The target is a restriction endonuclease PLD domain-containing protein from Gammaproteobacteria.

Target sequence: MDIKLTNNSKYENHLTLLSSLIESSDESILCSGWIKPEGIQAIRSAIEAALRKKAKITIISNEFHTKGSSAKIISEWPEVSHFMAKKKHGTIHSKIYYFQTNDSYDAVIGSANITQGGLSSSDELSVHLTGKVGEDIQIRIKEYLDEMQNYLQAQP

Starting nanobody (VHH) sequence: QVQLQESGGGLVQAGGSLRLSCAASGISNLNFNVAWYRQTPGKQRERIAIIRRDGTIKYVDSVKGRFTISRDDAKNTMYLQMNSLIPEDTAVYYCNLFLFAIFGLWFFWGRGTQVTVSS

The predicted pose of the binder on its target:
């Protein structure tokens, strides 16, 4: 397992990192408490490139902060699984991005939402984990994300 | 502190059965998700069975119909009944107990128990 810090600078930022990981992965899970239209548009080309390669893409967010314009944009991709937490079920504030290809994974965990600020213009900090599927930390991250999806699916 | 102890592993002939147990101490109840993982030499752990707090149960295809996960809340003990064992089931089996809540991250491994299925 490898651990790096990442932030937003002019040429190396969350947008560049997440776009590259989305394009190169067989599975992407994008969990952000806040998704704004400018943020989702900034990663649109990466998402579409990944979908052309039949990648599995899941987006998890809060309904209150995502409904309307952002949800409409995401709905243009019927292959993308989009789970929105309702206010009554608690607020998701984690910003966690998980990527997997074969037995390798990447995870980016920190302060950056899918917004213009979070991806590029604000002072943000994240850890970037790289490693193998089956490592203790990978299992913890994946079970957390799977539990969240299972909880949101069980909501009527 | 929470500790998980597996038991019930060992050597068994193909077609046989084993029942694995996982006793939890340091908690007052099993209000957690429960999973069993296994690991073969040179490979990473894989989840083979889970029973979630809401009662949802899932298995990987390779064990579905042969393995049954269960729990006894009165004894704080989880079980894996393994029937129709084949040599490919040879592995170290780990119990896993976890819960993600707004006030904490609860995630625990057992020490593992060896299961060896001879042909």
């Amino acid at each position: 397992m490898d651990i790096k810090l990442t932030n937003n600078s002019k040429y190396e930022n969350h947008l560049t990192l997440l776009s590259s990981l989305i394009e190169s992965s067989d599975e992407s899970i994008l969990c952000s408490g806040w998704i704004k239209p400018e943020g989702i548009q900034a990663i649109r080309s990466a998402i579409e490139a990944a979908l052309r390669k039949k990648a599995k893409i899941t987006i998890i967010s809060n309904e209150f902060h995502t409904k309307g314009s952002s949800a409409k944009i995401i709905s243009e991709w019927p292959e993308v699984s989009h789970f929105m937490a309702k206010k009554k079920h608690g607020t998701i504030h984690s910003k966690i991005y998980y990527f997997q290809t074969n037995d390798s994974y990447d995870a980016v965990i920190g302060s950056a939402n899918i917004t213009q600020g979070g991806l590029s213009s604000s002072d943000e900090l994240s850890v970037h984990l790289t490693g193998k599927v089956g490592e203790d930390i990978q299992i913890r991250i994946k079970e957390y994300l799977d539990e969240m999806q299972n909880y949101l699916q069980a909501q009527p | 502190q929470v500790q998980l102890q597996e038991s019930g592993g060992g050597l068994v002939q193909a077609g046989g059965s084993l029942r694995l147990s996982c006793a939890a101490s340091g908690i007052s109840n099993l209000n957690f998700n429960v999973a069993w993982y296994r690991q073969t030499p040179g490979k990473q752990r894989e989840r083979i069975a889970i029973i979630r707090r809401d009662g949802t149960i899932k298995y990987v295809d390779s064990v579905k119909g042969r393995f049954t996960i269960s729990r006894d809340d009165a004894k704080n003990t989880m079980y894996l009944q393994m029937n129709s064992l084949i040599p490919e089931d040879t592995a170290v089996y780990y119990c896993n107990l976890f819960l993600f809540a707004i006030f904490g991250l609860w995630f625990f491994w057992g020490r593992g128990t060896q299961v060896t299925v001879s042909s």

All structures and effects on binding described here were computed, and none was measured in an experiment.

## Step 1: Arg52Lys + Phe98His

In the starting nanobody, numbered sequentially along the chain, Arg52 of CDR2 rested against target Asn150, and Phe98 of CDR3 lay against target Glu143. With lysine and histidine in their places, predicted affinity was lower, and the starting sequence remained the working design. The variant could not be placed reliably on the target. Losing either the broad guanidinium group or the nonpolar ring may have weakened packing, but the two effects were not separated.

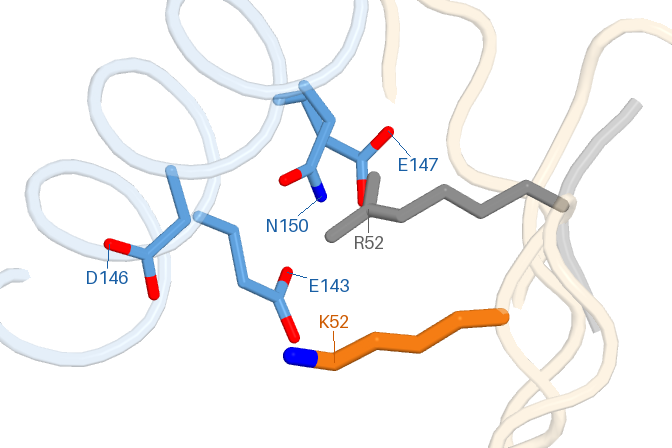
Arg52Lys is shown near target Glu143, Asp146, Glu147 and Asn150, with the old side chain gray, the new one orange and target residues blue. The close-ups each come from a single predicted structure, whose polar contacts are dashed; only those that persist from model to model count as bonds in the text.

## Step 2: Arg52Lys + Asp54Glu + Leu99Gly

The same lysine was combined with a longer acid at CDR2 position 54 and a glycine in CDR3. Asp54 had only grazed target Asn150, the partner of Arg52, and Leu99 had only grazed target Glu147. The modelled interface deteriorated sharply, and the mutations were dropped. No dependable binding geometry emerged. Glycine may have loosened CDR3, although either CDR2 mutation could also have contributed.

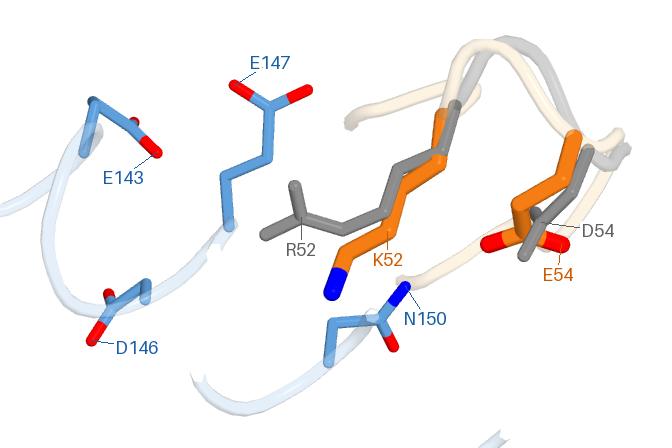
Arg52Lys and Asp54Glu are shown with target Glu143, Asp146, Glu147 and Asn150, the variant superimposed on the earlier design's pose.

## Step 3: Phe98Arg

This mutation put a positive charge in place of the CDR3 ring that lay against target Glu143. Predicted affinity was far lower, so Phe98 stayed. Arginine can pair with glutamate, yet the variant found no well-defined position on the target. The likely lesson is that this site used a flat, nonpolar surface against the glutamate's carbon chain, which an opposite charge could not replace.

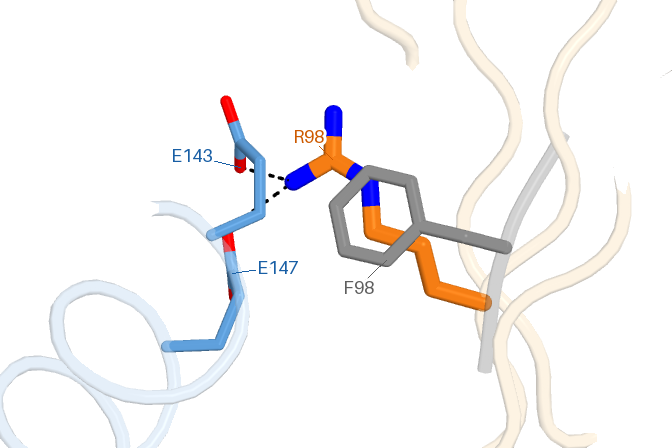
Phe98Arg is shown beside target Glu143 and Glu147.

## Step 4: Asp54Gln + Phe100Arg + Phe107Glu

Two CDR3 rings became charged residues, while Asp54, at the edge of target Asn150, became neutral. Both rings had sat on a helical stretch of the target, Phe100 against Glu143, Tyr144 and Glu147, and Phe107 against Ile139, Arg140 and Glu143. A large deterioration of the modelled interface ruled the variant out. Its placement was too uncertain to assign contacts, but flexible, strongly hydrated side chains were probably poor substitutes for the rings.

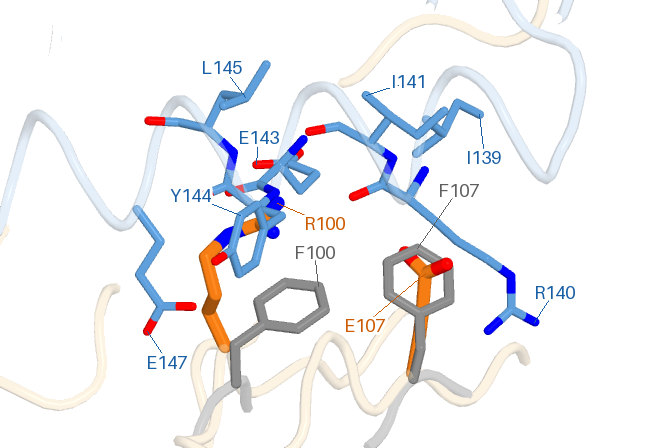
Phe100Arg and Phe107Glu are overlaid on the earlier design's pose, near target residues including Ile139, Arg140, Glu143, Tyr144 and Glu147.

## Step 5: Phe100Lys + Phe107Gln

The same rings, which together covered the target surface from Ile139 to Glu147, became lysine and glutamine. Predicted affinity was again much lower, and the working design was unchanged. Here too the complex had no trustworthy arrangement. Because Asp54 was untouched, replacing this pair of rings was enough to cause the loss, presumably by removing hydrophobic packing.

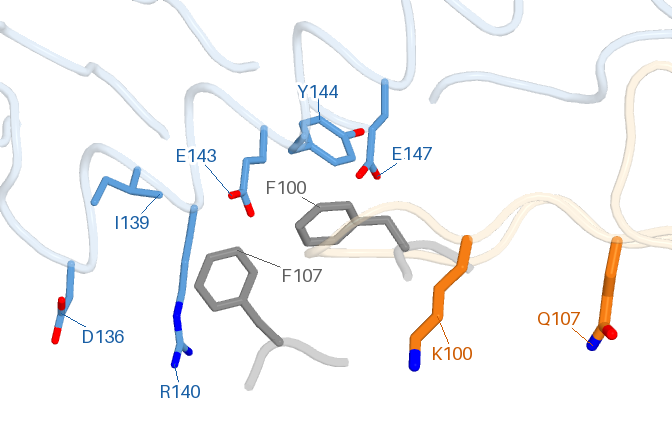
Phe100Lys and Phe107Gln are shown with target Asp136, Ile139, Arg140, Glu143, Tyr144 and Glu147.

## Step 6: Phe32Tyr + Leu99Arg + Gly104Val

Phe32 in CDR1 and Gly104 in CDR3 had made no consistent contact with the target, and Leu99 had just brushed its Glu147. With all three mutated, the modelled interface improved, and this variant became the working design.

None of the new side chains held a steady contact, but other binder residues changed partners. Phe98 reached target Glu147, Phe100 left Glu143 and gained Met148 and Tyr151, and Arg52 no longer packed against Asn150. The mutations may have reshaped CDR3 so that Phe100 met more hydrophobic surface, though no single one could be credited.

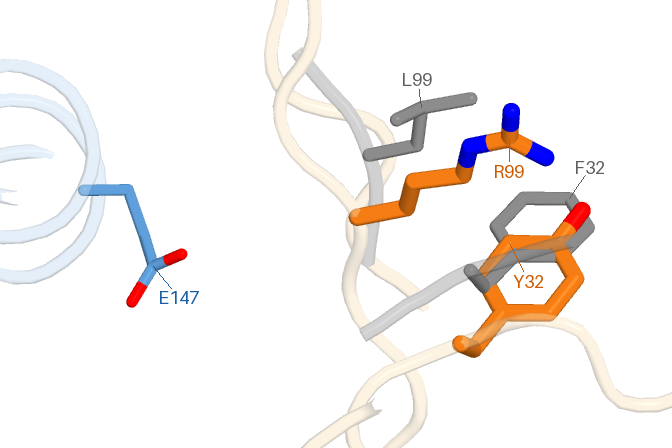
Leu99Arg and Phe32Tyr are shown with target Glu147.

## Step 7: Ile102Thr + Phe103Met + Leu105Ile

These mutations all lay in CDR3. In the working design, Phe103 nestled between target His89, the adjoining Gly90, Thr91 and Ile92 loop, and Met148, Tyr151 and Leu152. Leu105 rested on target Glu143 and Tyr144, while Ile102 skimmed His89 and Tyr151. Predicted affinity came out lower, and the set was discarded.

None of the replacements kept a stable hold on the target. Binder Asp54 gained a hydrogen bond to Asn150, and Arg52 returned to that residue, giving up a salt bridge to target Glu147. Phe100 also lost Met148. Methionine may have anchored the loop less well than a rigid ring, but it was not tested alone.

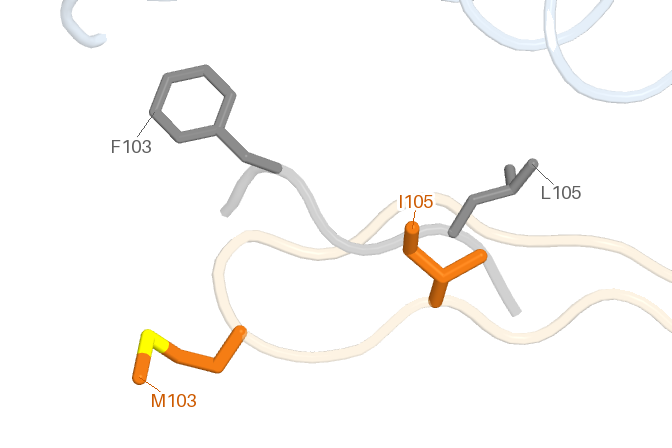
Phe103Met and Leu105Ile are shown with the old binder superimposed on the new pose and no target residue close enough to draw.

## Step 8: Phe100Thr + Phe103Gly

Phe100 had covered target Tyr144, Glu147, Met148 and Tyr151, and Phe103 had bridged from that helix to the loop around Thr91. Shrinking them to threonine and glycine made the modelled interface deteriorate severely, so both rings were retained. No reliable complex was predicted, consistent with the removal of much of the nonpolar surface that CDR3 presented.

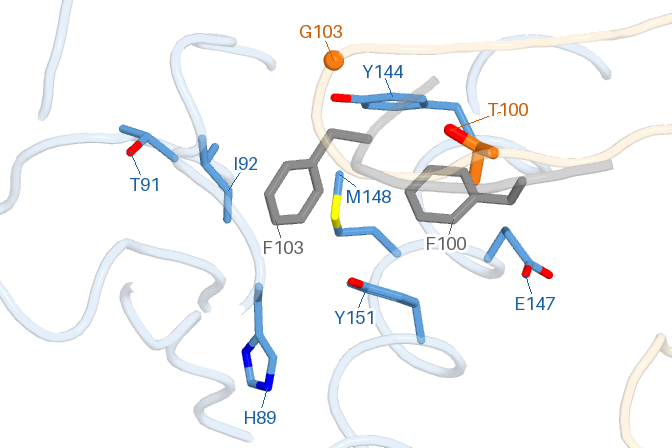
Phe103Gly and Phe100Thr are shown with target His89, Thr91, Ile92, Tyr144, Glu147, Met148 and Tyr151.

## Step 9: Trp106Phe

Trp106 sat in CDR3 between the contact residues Leu105 and Phe107 but had no lasting target contact of its own. With phenylalanine there, predicted affinity was higher, and the mutation joined the working design. Phe106 did not engage the target either, and binder Asn33 in CDR1 lost its hydrogen bond to target Glu147. The contacts did not explain the gain.

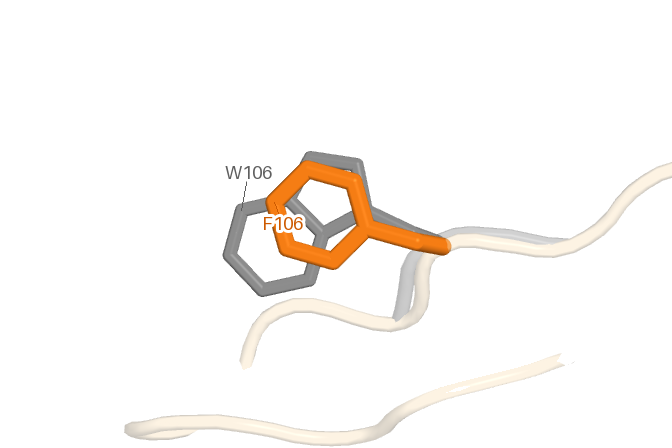
Trp106Phe is shown with no target residue near enough to draw.

## Step 10: Leu30Ser + Arg53Ser + Val104Thr

One residue in each CDR became a small, hydroxyl-bearing one, and none of the originals had touched the target consistently. Predicted affinity was essentially unchanged, and the mutations were not carried forward. The replacements also formed no persistent contacts, which probably explains why they were tolerated.

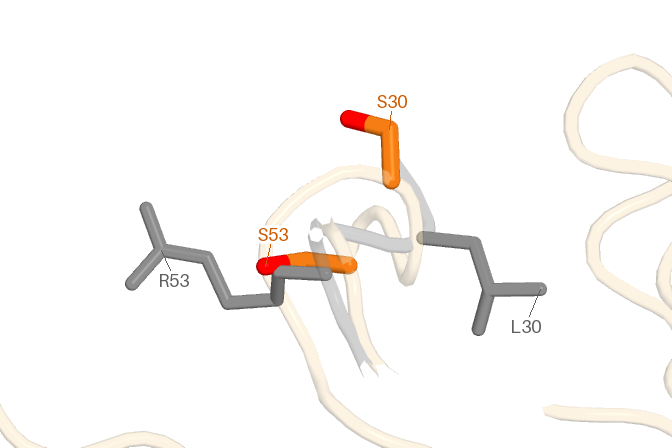
Leu30Ser and Arg53Ser are shown with the old binder overlaid on the new pose and no target residue within drawing range.

## Step 11: Phe100Tyr

This mutation added a hydroxyl to the CDR3 ring lying against target Tyr144, Glu147, Met148 and Tyr151. The modelled interface deteriorated greatly, and phenylalanine was kept.

Tyr100 made a backbone hydrogen bond with target Glu147 but lost Tyr151, while Phe103 lost Leu152. Binder Asn33 and framework Tyr37 gained hydrogen bonds to Glu147 and Glu143, respectively, yet these did not compensate. The hydroxyl may have been too bulky or too polar for the surface near Met148 and Tyr151.

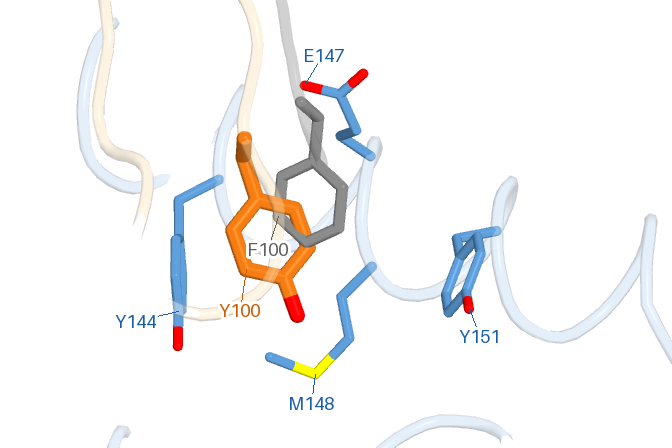
Phe100Tyr is shown against target Tyr144, Glu147, Met148 and Tyr151.

## Step 12: Phe100Leu + Phe103Tyr + Leu105Ile

Each of these CDR3 residues was exchanged for a chemical relative. Phe100 had spanned the target helix from Tyr144 to Tyr151, and Leu105 had touched Glu143 and Tyr144. Phe103 had occupied the site between the target's loop and helix, with a backbone hydrogen bond to Tyr144. Predicted affinity was far lower, and none of the mutations was adopted.

Leu100 kept Tyr144 and Glu147 but missed Met148 and Tyr151, Tyr103 had no steady partner, and Ile105 only brushed Tyr144. The Asn33 and Tyr37 hydrogen bonds reappeared, and framework Arg45 met target Ile139. This surface seemed to require a particular shape as well as hydrophobicity, though each mutation's share was unknown.

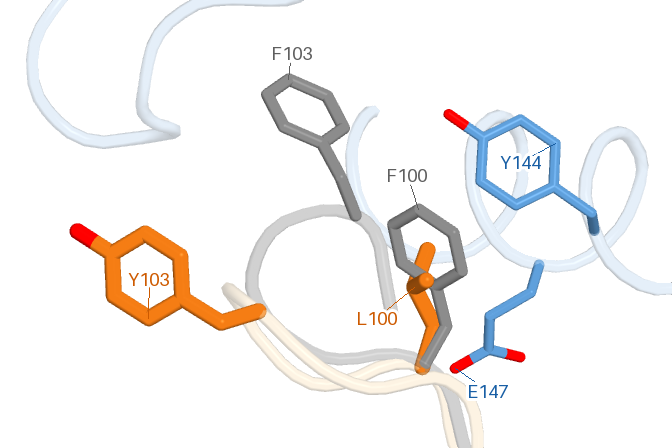
Phe103Tyr and Phe100Leu are shown near target Tyr144 and Glu147, with the old binder superimposed on the new pose.

## Step 13: Ala101Val + Ile102Pro

These CDR3 positions linked Phe100 to Phe103. Ala101 had no regular target contact, and Ile102 lightly touched target His89 and Tyr151. The modelled interface improved, and both mutations entered the working design.

Pro102 now packed against Tyr151, Val101 still lacked a steady contact, and Phe103 lost target Leu152. Proline often sits well against an aromatic ring and may also have stiffened the loop, although valine could have contributed too.

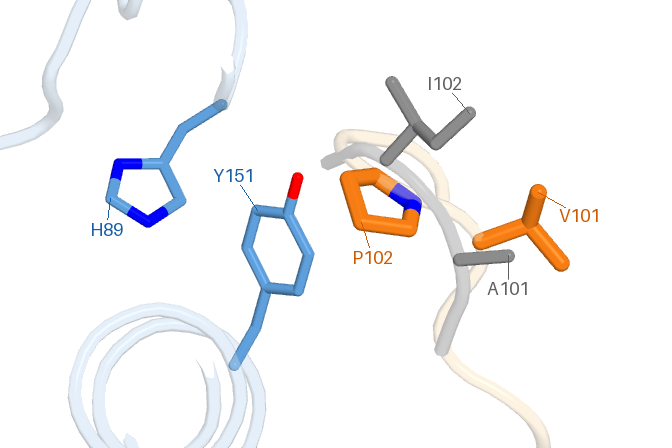
Ile102Pro and Ala101Val are shown with target His89 and Tyr151.

## Step 14: Phe98His + Phe100Trp + Phe103Ser

Phe98, against target Glu143 and Glu147, became a more polar ring, and Phe100, against Tyr144, Glu147, Met148 and Tyr151, became a larger one. Phe103, between that helix and the target's Gly90 to Ile92 loop, became serine. The result was a much lower predicted affinity, and the working design stood.

His98 and Trp100 kept their predecessors' partners, but Ser103 disengaged and Leu105 lost target Glu143. Binder Asn33, Tyr37 and Arg45 gained the same contacts as in step 12. The contacts pointed to loss of the Phe103 ring as a likely cause, without clearing the other mutations.

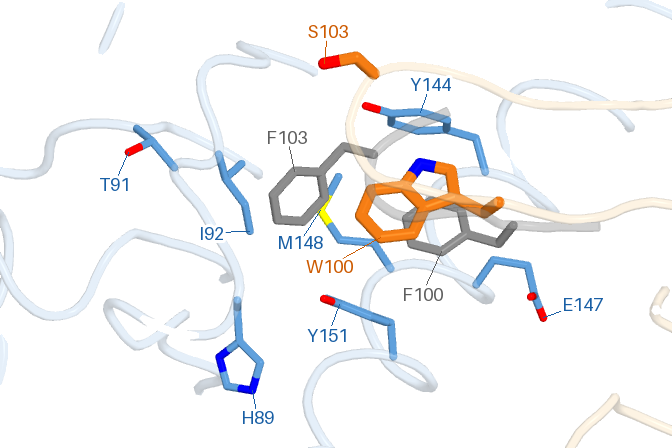
Phe100Trp and Phe103Ser are shown with target His89, Thr91, Ile92, Tyr144, Glu147, Met148 and Tyr151.

## Step 15: Phe107Ser

Serine replaced the ring near the end of CDR3 that lay across target Ile139, Arg140 and Glu143. The modelled interface deteriorated steeply, and Phe107 was retained. The binder's position became uncertain, probably because serine was too small and polar to cover the isoleucine and the carbon chains of its charged neighbors.

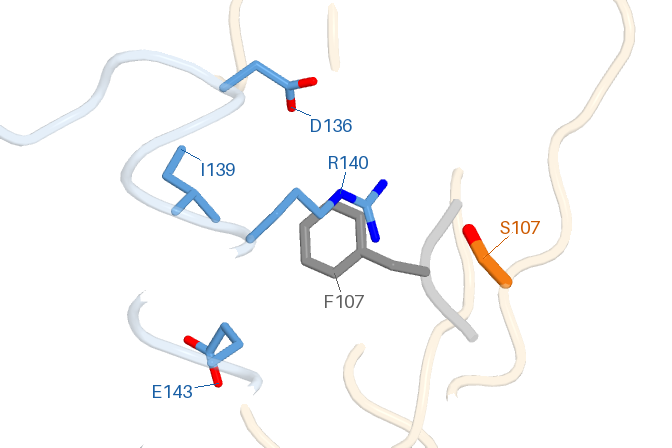
Phe107Ser is shown beside target Asp136, Ile139, Arg140 and Glu143.

## The final design

The best design was the working design from step 13, carrying Phe32Tyr + Leu99Arg + Ala101Val + Ile102Pro + Gly104Val + Trp106Phe. Its predicted affinity was far higher than that of the starting nanobody, and its interface was modelled with confidence.

Final sequence: QVQLQESGGGLVQAGGSLRLSCAASGISNLNYNVAWYRQTPGKQRERIAIIRRDGTIKYVDSVKGRFTISRDDAKNTMYLQMNSLIPEDTAVYYCNLFRFVPFVLFFFWGRGTQVTVSS

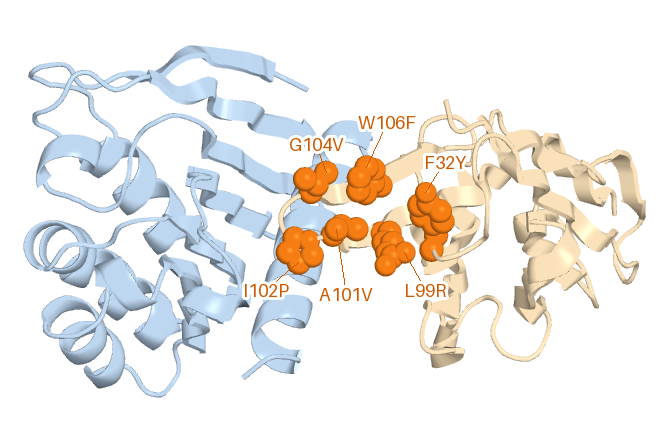
The final complex is shown with the target pale blue, the binder pale orange and side chains that differ from the start as orange spheres.

## What this target wants from a binder

The predictions favored a hydrophobic CDR3 laid along the target's helical surface, despite the charged residues there. Phenylalanine was preferred at binder position 107 against Ile139, Arg140 and Glu143, at 98 against Glu143 and Glu147, and at 100 against Tyr144, Glu147, Met148 and Tyr151. Single mutations supported each of these preferences. Phe103, bridging the target's Gly90 to Ile92 loop to Met148 and Tyr151, also appeared important, as did the smaller nonpolar Pro102 and Leu105, but these were only changed in combinations.

Polar contacts complemented this core in the final model. Binder Arg47 and Arg52 formed salt bridges with target Glu143 and Glu147, respectively, and Trp109 hydrogen-bonded to Asp136. Framework Tyr37 and Trp109 covered target Ile139, and Gln44 met Val133 and Gly134, although no framework position was varied.

The predictions argued against making the contacting rings small, polar or charged, and even a tyrosine at position 100 was costly. Extra hydrogen bonds did not make up for lost packing. They favored keeping those phenylalanines and adjusting nearby loop residues that had little or no contact with the target.